# Tuning an antibody against a phage tail assembly protein

A glutamate stands out on a helix of this target, an acidic side chain among largely hydrophobic neighbours. The target is a phage tail assembly protein from Acidovorax sp. HDW3, or possibly one domain of it, and the binder is an antibody Fv. All structures and outcomes here are model predictions, unverified by experiment.

Target: MTEAPARARASVQLQEPIVRGAQRIETLAILRPRTADLRGLALTELLQMKADTVAAVLPRITEPSILRHEVDAMDPADLLACAVEVTGFLVPKAVTASQAE

Starting antibody: VH: EVQLQESGPSLVKPSQTLSLTCSVTGDSIISVFMSWIRKFPGNKLEYMGYILNIGITYYHPSLKSRISITRDTSKNQHYLQLSSVTTEDTATYYCANIHTDYWGEGTLVTVSA VL: DIVLTQSPATLSVTPGDSVSLSCRASQSVGYNLHWYQQKSHESPRLLIKYTSQSLSGIPSRFSGSGSGTDFTLSINSVETEDFGMYFCQQHNYRDVTFGGGTKLEIK

Backbone model:
């Protein structure tokens, strides 16, 4: 039985939870972006951790999915934590992978 | 092909500053997140810290009074300085980009009177 | 500091055995747990990323599982080339720590 590999996900524990009425979001999962998730965004800006570019991508790749206005109100240290995880997904794998079976 | 290479002294006296250089050749995208790790005798690894492409650093709390990680992007080099060393700082020192599986070969630094 | 406790410290096996290496975190790290192999006189090599993400160039006999505080690296049918040290590592923006390691050695 063969399944497609699970989409990689990183966890970010928010030091300032996102509040939606009675709901509190204390942890975000950040999913490895697919090409479609990056539409309209410059990869160089993501690698540079440009705040506007990170804020545009997070709604597309978070679980629970967060809204742009929630990202705009996010604690800056939490936004940086998310940005670091996003950059980690963009770095290419080692060359030795060319011999994988 | 990406290569990371540590360089610096192999012997340092107590109370001196240990200074190491990491040179990166090949694909420069791995300089986005560069770090220093050390392995003590007895096979214990310690993550020392990192520097981001935007200049923000993280230092292990036990080291933060003694450690400095800097870079020169024009030379594609990253630097470790560890001040006031003792014999407990004897270790093999690695530079790495831990977002990928790129590691330098490591350099043994002995701190001895 | 998030402490990662690896057990056992040493695991003696015969090639062909299947083994599991444990890593437990002092508090939840979500999915942010990675596994490295280090053989004598070599640099560490990343085996598994984000708990269970397989990597190109890593033999399929290596797999990872778990979440939160309890994580496992499984090696199905150990080969002679697999002997060495295994480390887990967790990260978040403000805290990066390694486990103490498990030595996998020939019985």
């Amino acid at each position: 039985m063969t399944e497609a590999p699970a989409r990689a996900r990183a966890s970010v524990q928010l030091q300032e939870p996102i509040v939606r009425g009675a709901q509190r979001i204390e942890t975000l999962a950040i999913l490895r972006p697919r090409t479609a998730d990056l539409r309209g965004l410059a990869l160089t800006e993501l690698l540079q951790m440009k705040a506007d570019t990170v804020a545009a991508v997070l709604p597309r790749i978070t679980e629970p999915s967060i809204l742009r206005h929630e990202v705009d109100a996010m604690d800056p240290a939490d936004l940086l934590a998310c940005a670091v995880e996003v950059t980690g997904f963009l770095v290419p794998k080692a060359v030795t992978a060319s011999q994988a079976e | 092909e990406v290569q990371l290479q540590e360089s610096g002294p192999s012997l340092v006296k107590p109370s001196q500053t240990l200074s190491l250089t990491c040179s990166v050749t090949g694909d420069s995208i791995i300089s986005v997140f560069m770090s220093w790790i050390r392995k003590f005798p007895g096979n214990k690894l310690e993550y020392m810290g990192y520097i981001l492409n935007i200049g923000i650093t993280y230092y292990h709390p036990s080291l933060k009074s003694r450690i400095s990680i800097t870079r020169d992007t024009s030379k594609n080099q990253h630097y470790l300085q560890l001040s006031s060393v003792t014999t407990e700082d004897t270790a093999t020192y690695y530079c790495a980009n831990i977002h990928t599986d790129y590691w330098g070969e490591g350099t043994l630094v002995t701190v001895s009177a | 500091d998030i402490v990662l406790t690896q057990s056992p410290a040493t695991l003696s096996v015969t090639p062909g055995d299947s083994v599991s290496l444990s890593c437990r975190a002092s508090q939840s790290v979500g999915y942010n747990l990675h596994w490295y192999q280090q053989k004598s006189h070599e640099s560490p090599r990343l085996l598994i990323k984000y708990t269970s993400q397989s990597l190109s160039g890593i033999p399929s006999r290596f797999s990872g599982s778990g979440s939160g505080t309890d994580f496992t690296l499984s090696i199905n049918s150990v080969e002679t080339e697999d002997f060495g040290m295994y480390f887990c590592q967790q990260h978040n923006y403000r805290d990066v720590t390694f486990g103490g390691g498990t030595k996998l050695e020939i019985k």

H: and L: mark the antibody's heavy and light chains, and unprefixed residues are the target's. Numbering runs sequentially along each chain. Each mutant is built on and compared with the baseline, the best design so far, which changes only when a mutant beats it.

## Mutant 1

What happens with phenylalanine in place of H:Leu52, isoleucine in place of L:Tyr31 and threonine in place of L:Asn32?

Result: Predicted binding weakens greatly, and the antibody cannot be placed reliably. In the baseline, H:Leu52 in CDR-H2 touches Met49, while both CDR-L1 residues hydrogen-bond to Ser11 on a target strand. Any of these mutations could be responsible.

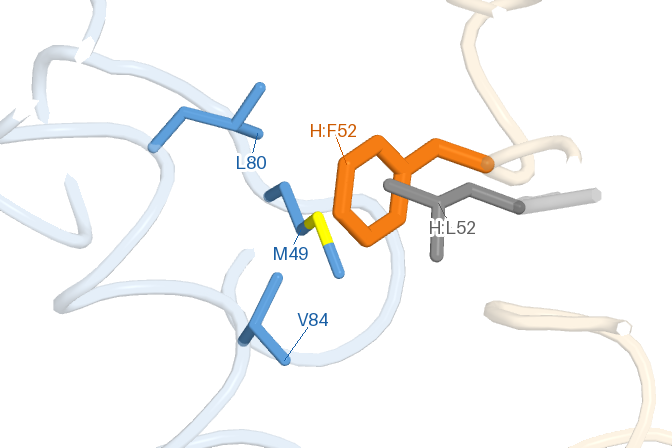
Phenylalanine in place of H:Leu52 near Met49, Leu80 and Val84, with the old side chain gray, the new orange and target residues blue. Throughout, dashed lines are the polar contacts of just the one model drawn; a bond that most other predictions lack is treated as absent in the text.

## Mutant 2

How does tryptophan in place of L:Tyr93, in CDR-L3, fare?

Result: Predicted binding is about the same. The larger ring keeps Ala81 and exchanges Leu80 for Gln15 and Ala77, apparently an even trade.

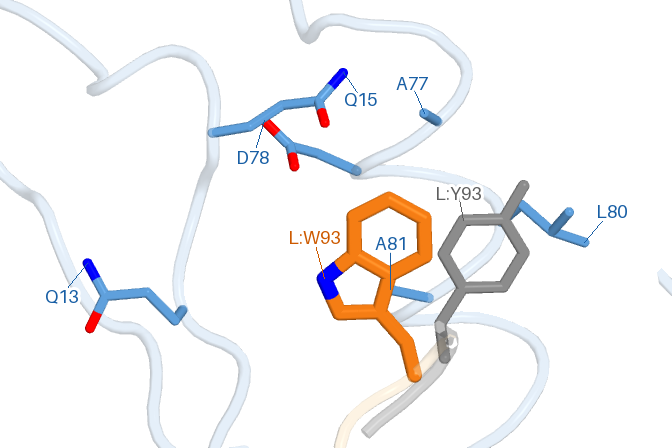
Tryptophan in place of L:Tyr93, with Gln15, Ala77, Leu80 and Ala81.

## Mutant 3

What follows from alanine in place of L:Tyr50, tyrosine in place of L:Ser54 and valine in place of L:Ser56, all in CDR-L2?

Result: The combination is predicted to weaken binding. L:Tyr50 lies against Arg9, Ala10 and Phe89 and hydrogen-bonds to Glu85, whereas alanine only grazes Arg9. Neither of the other new residues engages the target. The missing ring is a plausible, unisolated cause.

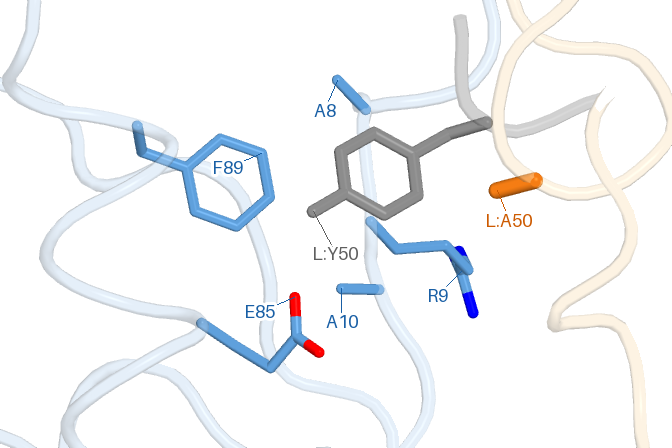
Alanine in place of L:Tyr50, with Arg9, Ala10, Glu85 and Phe89.

## Mutant 4

What does isoleucine in place of H:Thr100, in CDR-H3, do?

Result: Modelled binding hardly changes. Threonine's contacts with Val91 and Pro92 vanish, and isoleucine finds no lasting partner. Gains elsewhere, including a hydrogen bond from H:His99 to the Val84 backbone, may compensate.

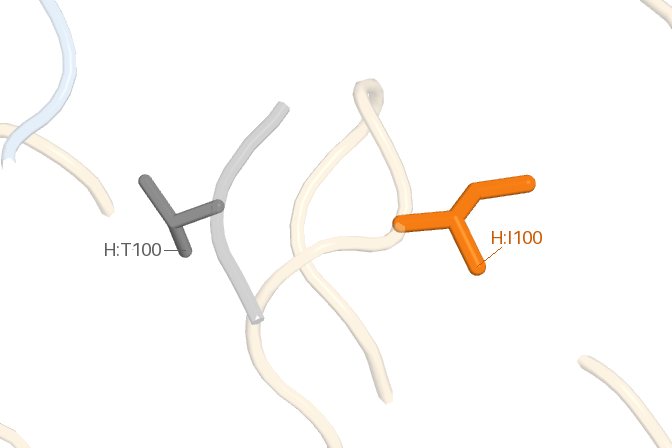
Isoleucine in place of H:Thr100, with the old binder overlaid on the new pose and no target residue close enough to draw.

## Mutant 5

What about tryptophan in place of H:His99, also in CDR-H3?

Result: The mutation is predicted to leave binding much as it is. Histidine rests on Gly88, and tryptophan additionally covers Thr87 and Val91. There seems to be room for bulk, but little reward.

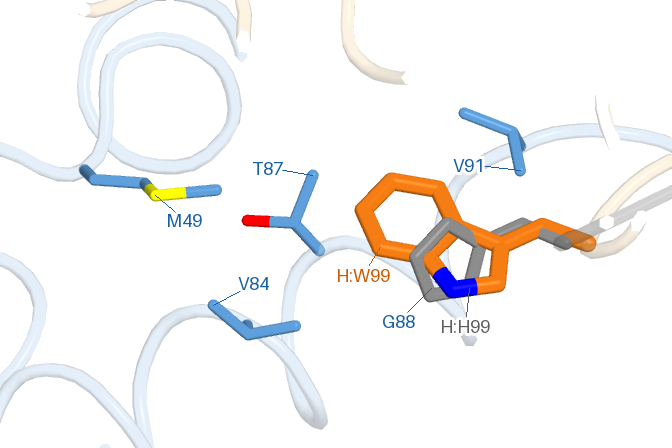
Tryptophan in place of H:His99, with Thr87, Gly88 and Val91.

## Mutant 6

How does phenylalanine in place of H:Leu52 fare alone?

Result: It is predicted to weaken binding. The ring keeps Met49 and reaches Val84, but the antibody shifts. H:Asn53 loses its hydrogen bond to the Leu47 backbone and H:Ile29 leaves Pro92, although H:Asp101 gains a salt bridge with Lys93. Leucine probably fits this hydrophobic patch with less disturbance.

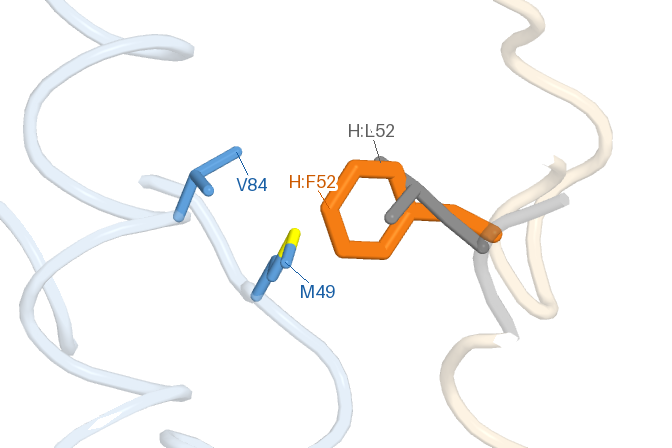
Phenylalanine in place of H:Leu52, with Met49 and Val84.

## Mutant 7

What comes of serine in place of H:Asp101, alanine in place of L:Tyr50 and arginine in place of L:Tyr93?

Result: Predicted binding holds roughly level. Serine, like aspartate, only brushes Ala94, and alanine again gives up the tyrosine's contacts. Arginine hydrogen-bonds to Gln15 and forms a salt bridge with Asp78, which may offset that loss.

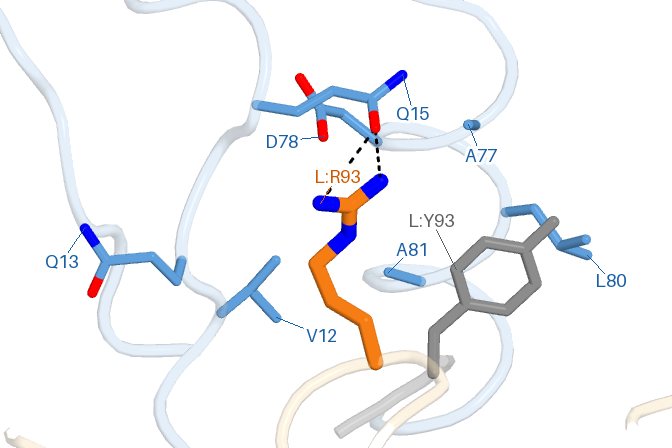
Arginine in place of L:Tyr93, with Gln15, Asp78 and Ala81.

## Mutant 8

What is the effect of isoleucine in place of L:Asn32?

Result: This single mutation is predicted to weaken binding sharply, leaving no trustworthy pose. Asparagine sits against Ala10 and Ser11 and hydrogen-bonds to the Ser11 backbone. Isoleucine's side chain cannot make that bond, and its branching may crowd the strand.

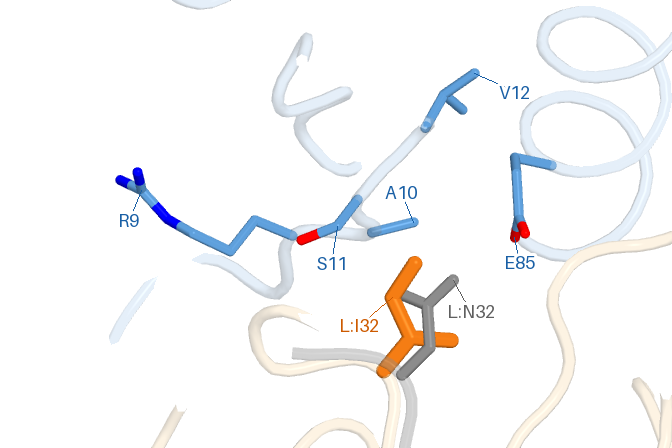
Isoleucine in place of L:Asn32, overlaid on the earlier pose beside Ala10, Ser11 and Glu85.

## Mutant 9

What happens with arginine in place of H:Asn97, histidine in place of L:Tyr50 and phenylalanine in place of L:His91?

Result: Weaker binding is predicted. In CDR-H3, arginine gains a hydrogen bond to the Pro92 backbone. L:His50 retains the tyrosine's packing, and L:Phe91 in CDR-L3 meets Val84, but neither hydrogen-bonds to Glu85 as its predecessor does. Depriving a carboxylate of partners is a likely cost.

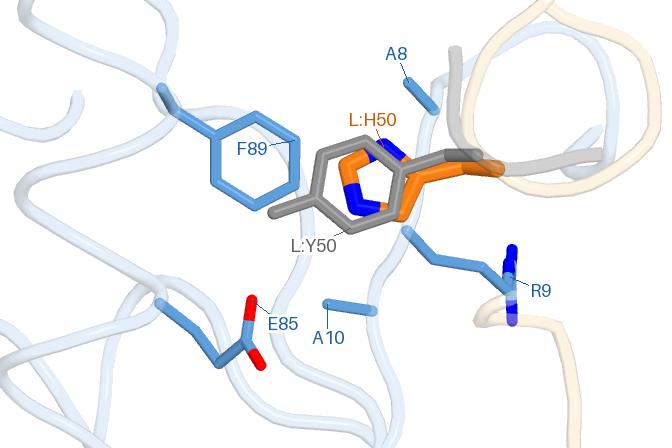
Histidine in place of L:Tyr50, with Arg9, Ala10, Glu85 and Phe89.

## Mutant 10

What follows from isoleucine in place of H:Phe33, asparagine in place of H:Thr100 and methionine in place of L:Ser56?

Result: The set is predicted to strengthen binding, and all three mutations enter the baseline. H:Asn100 keeps threonine's contacts, adds hydrogen bonds to the Gly88 and Val91 backbone, and pairs its main chain with that of Ala94. H:Ile33 in CDR-H1 only skims Val84 and Thr87, and L:Met56 has no regular partner. The amide looks well suited to exposed backbone, though this mutant cannot apportion credit.

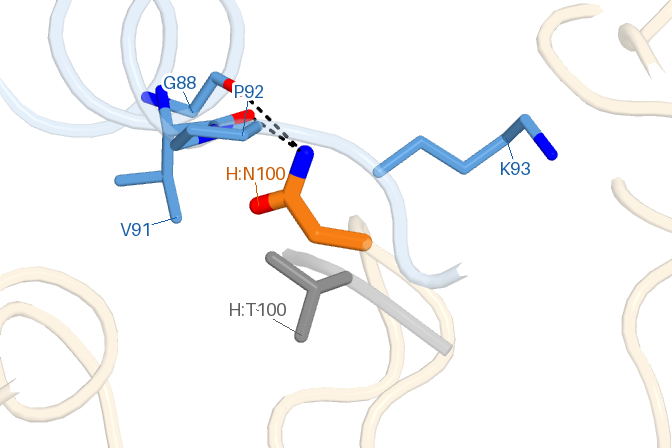
Asparagine in place of H:Thr100, with Gly88, Val91 and Pro92.

## Mutant 11

How do proline in place of H:Asn100, asparagine in place of L:Tyr50 and phenylalanine in place of L:His91 fare?

Result: Together they are predicted to weaken binding. Proline, which has no hydrogen-bond donor, loses the asparagine's contacts. The light-chain replacements make only glancing contact and no hydrogen bond to Glu85. Either loss could contribute.

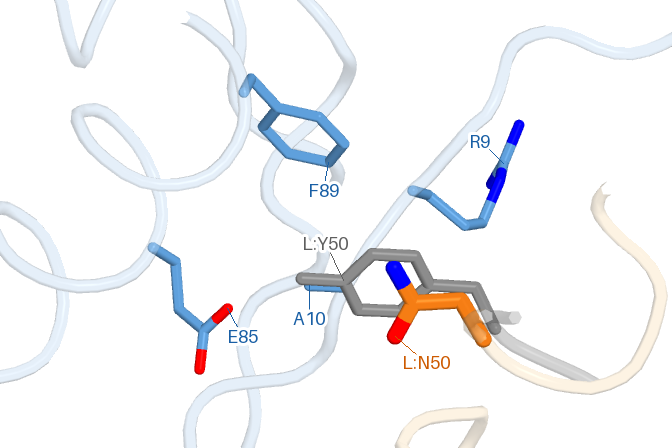
Asparagine in place of L:Tyr50, with Arg9, Ala10, Glu85 and Phe89.

## Mutant 12

What comes of glycine in place of H:Asn53 and arginine in place of both L:Gly30 and L:Tyr50?

Result: Predicted binding falls steeply, with no dependable pose. Glycine removes the side chain at a position that hydrogen-bonds to Leu47. The arginines add bulk and positive charge near the strand carrying Arg9, so crowding or repulsion is also possible.

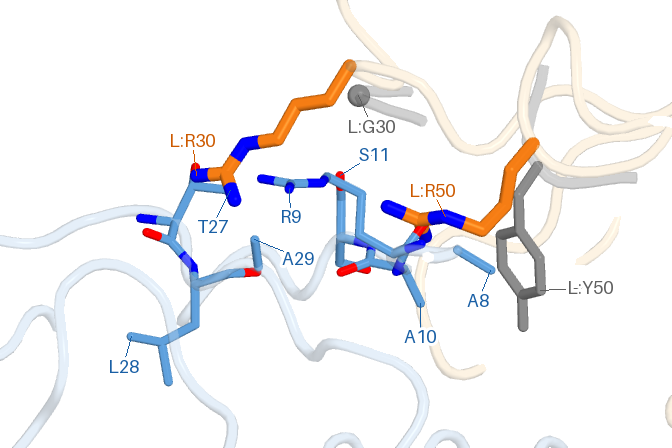
Arginine in place of L:Tyr50 and L:Gly30, overlaid on the earlier pose beside Arg9, Ala10 and Ser11.

## Mutant 13

What does isoleucine in place of H:Tyr102, in CDR-H3, do?

Result: The swap is predicted to weaken binding. Tyrosine lies along Pro92, Lys93 and Ala94 and hydrogen-bonds to the Pro92 backbone. Isoleucine keeps none of this, presumably because it lacks both the reach and the hydroxyl.

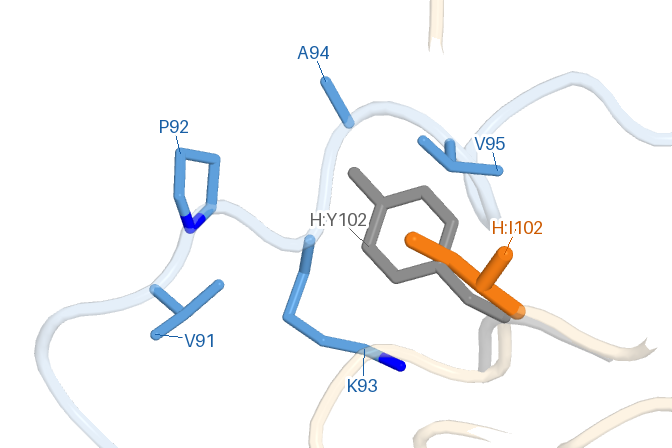
Isoleucine in place of H:Tyr102, with Pro92, Lys93 and Ala94.

## Mutant 14

What about methionine in place of L:Tyr93?

Result: Stronger binding is predicted, and L:Met93 joins the baseline. Tyrosine touches Ala81 at this stage, while methionine has no consistent target contact, so the contacts do not explain the gain.

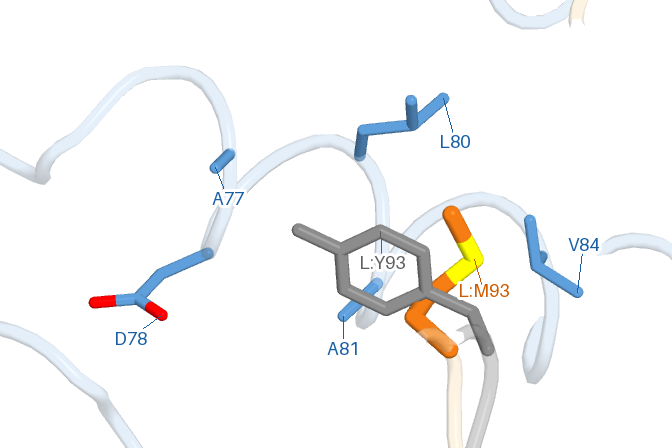
Methionine in place of L:Tyr93, with Ala77, Leu80 and Ala81.

## Mutant 15

What happens with phenylalanine in place of H:Leu52, glutamine in place of H:Asn100 and tryptophan in place of H:Tyr102?

Result: Binding is predicted to be far weaker, and no convincing pose emerges. Each mutation enlarges a residue already against the target. The CDR-H3 pair may no longer line up with the target backbone, and phenylalanine at H:52 is unfavorable even alone in mutant 6.

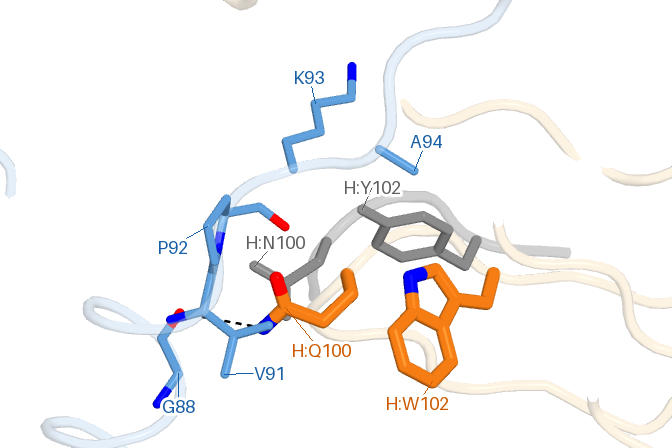
Glutamine in place of H:Asn100 and tryptophan in place of H:Tyr102, with Gly88, Val91, Pro92 and Ala94.

## Mutant 16

What is the effect of threonine in place of H:Asn100, restoring the starting residue?

Result: The reversal is predicted to weaken binding. Threonine touches Val91 and Pro92 and keeps the main-chain bond with Ala94, but the hydrogen bonds to Gly88 and Val91 disappear. This isolates a benefit of asparagine, probably arising from its amide.

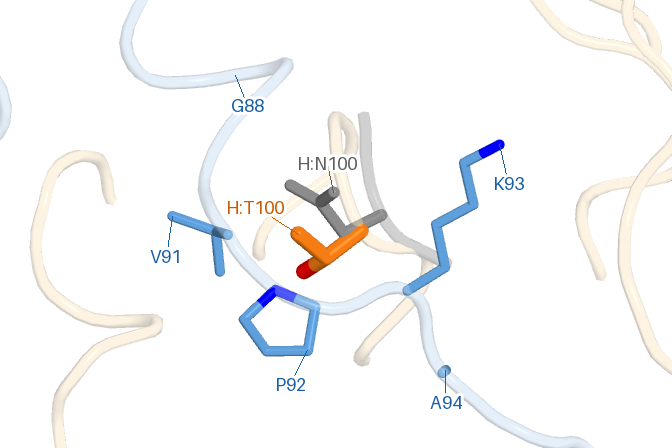
Threonine in place of H:Asn100, with Gly88, Val91, Pro92 and Ala94.

## Mutant 17

How do tyrosine in place of H:Asn53, histidine in place of L:Gly30 and phenylalanine in place of L:Met93 fare?

Result: Modelled binding weakens. L:His30 hydrogen-bonds to Gln13 and L:Phe93 lies along Gln13, Leu14 and Gln15, but the antibody moves. H:Tyr53 loses the bond to Leu47, L:Tyr31 lets go of Arg9 and Ser11, and L:Tyr50 leaves Phe89. The new contacts apparently fail to repay these losses.

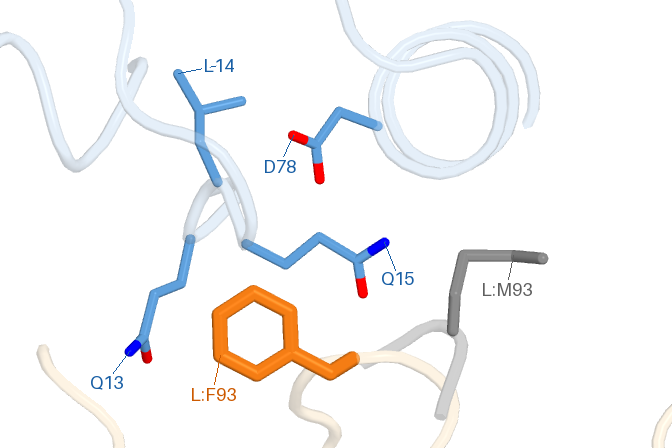
Phenylalanine in place of L:Met93 beside Gln13, Leu14 and Gln15, with the old binder overlaid on the new pose.

## Mutant 18

What does threonine in place of L:Asn32 do alone?

Result: It is predicted to weaken binding. Threonine still hydrogen-bonds to the Ser11 backbone but no longer nestles against that residue. Nearby, L:Tyr31 loses its bond to Ser11 and L:Tyr50 its bond to Glu85. Together with the isoleucine result, this suggests that asparagine's shape matters as well as its polarity.

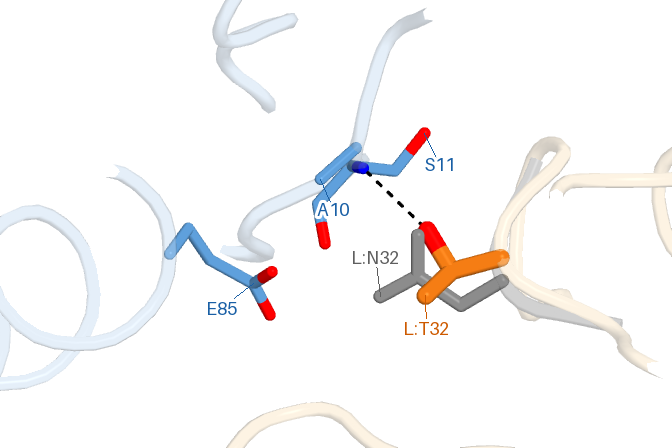
Threonine in place of L:Asn32, with Ala10, Ser11 and Glu85.

## The final design

The best design is mutant 14, carrying H:Ile33, H:Asn100, L:Met56 and L:Met93. It is predicted to bind far better than the start, with moderate confidence in the modelled interface.

Final antibody: VH: EVQLQESGPSLVKPSQTLSLTCSVTGDSIISVIMSWIRKFPGNKLEYMGYILNIGITYYHPSLKSRISITRDTSKNQHYLQLSSVTTEDTATYYCANIHNDYWGEGTLVTVSA VL: DIVLTQSPATLSVTPGDSVSLSCRASQSVGYNLHWYQQKSHESPRLLIKYTSQSLMGIPSRFSGSGSGTDFTLSINSVETEDFGMYFCQQHNMRDVTFGGGTKLEIK

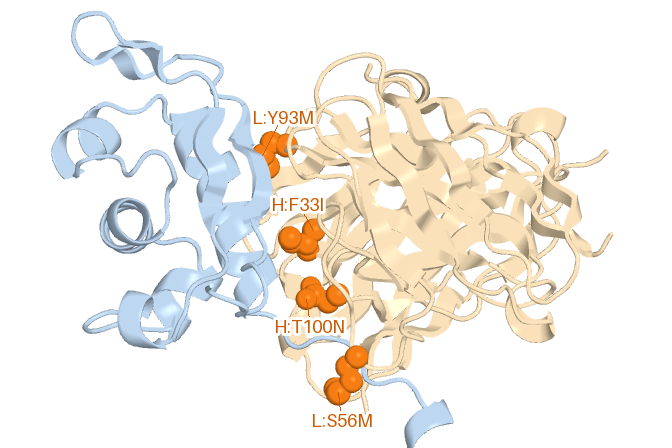
The whole final complex, with the target pale blue, the binder pale orange and side chains that differ from the start as orange spheres.

## What this target wants

The predictions favor well-placed hydrogen bonds to the target's backbone. Asparagine at H:100 meets Gly88 and Val91, tyrosine at H:102 meets Pro92, and asparagine at L:32 meets Ser11. Single mutations support each choice. L:Tyr31 and H:Asn53 also anchor the model, at Ser11 and Leu47, but are changed only in combinations.

Glu85 appears to prefer polar partners, here L:Tyr50 and L:His91, although mutant 7 tolerates losing the tyrosine alongside other mutations. The hydrophobic surface around Leu47, Met49, Leu80, Val84 and Val91 is covered by aliphatic heavy-chain residues, with leucine favored over phenylalanine at H:52. Methionine is preferred to tyrosine at L:93, for reasons that remain unclear.

The predictions argue against isoleucine or threonine at L:32, threonine at H:100, isoleucine at H:102, and bulk that shifts the antibody off its anchors. Larger rings at H:99 and L:93 reach more of the target without any clear predicted gain.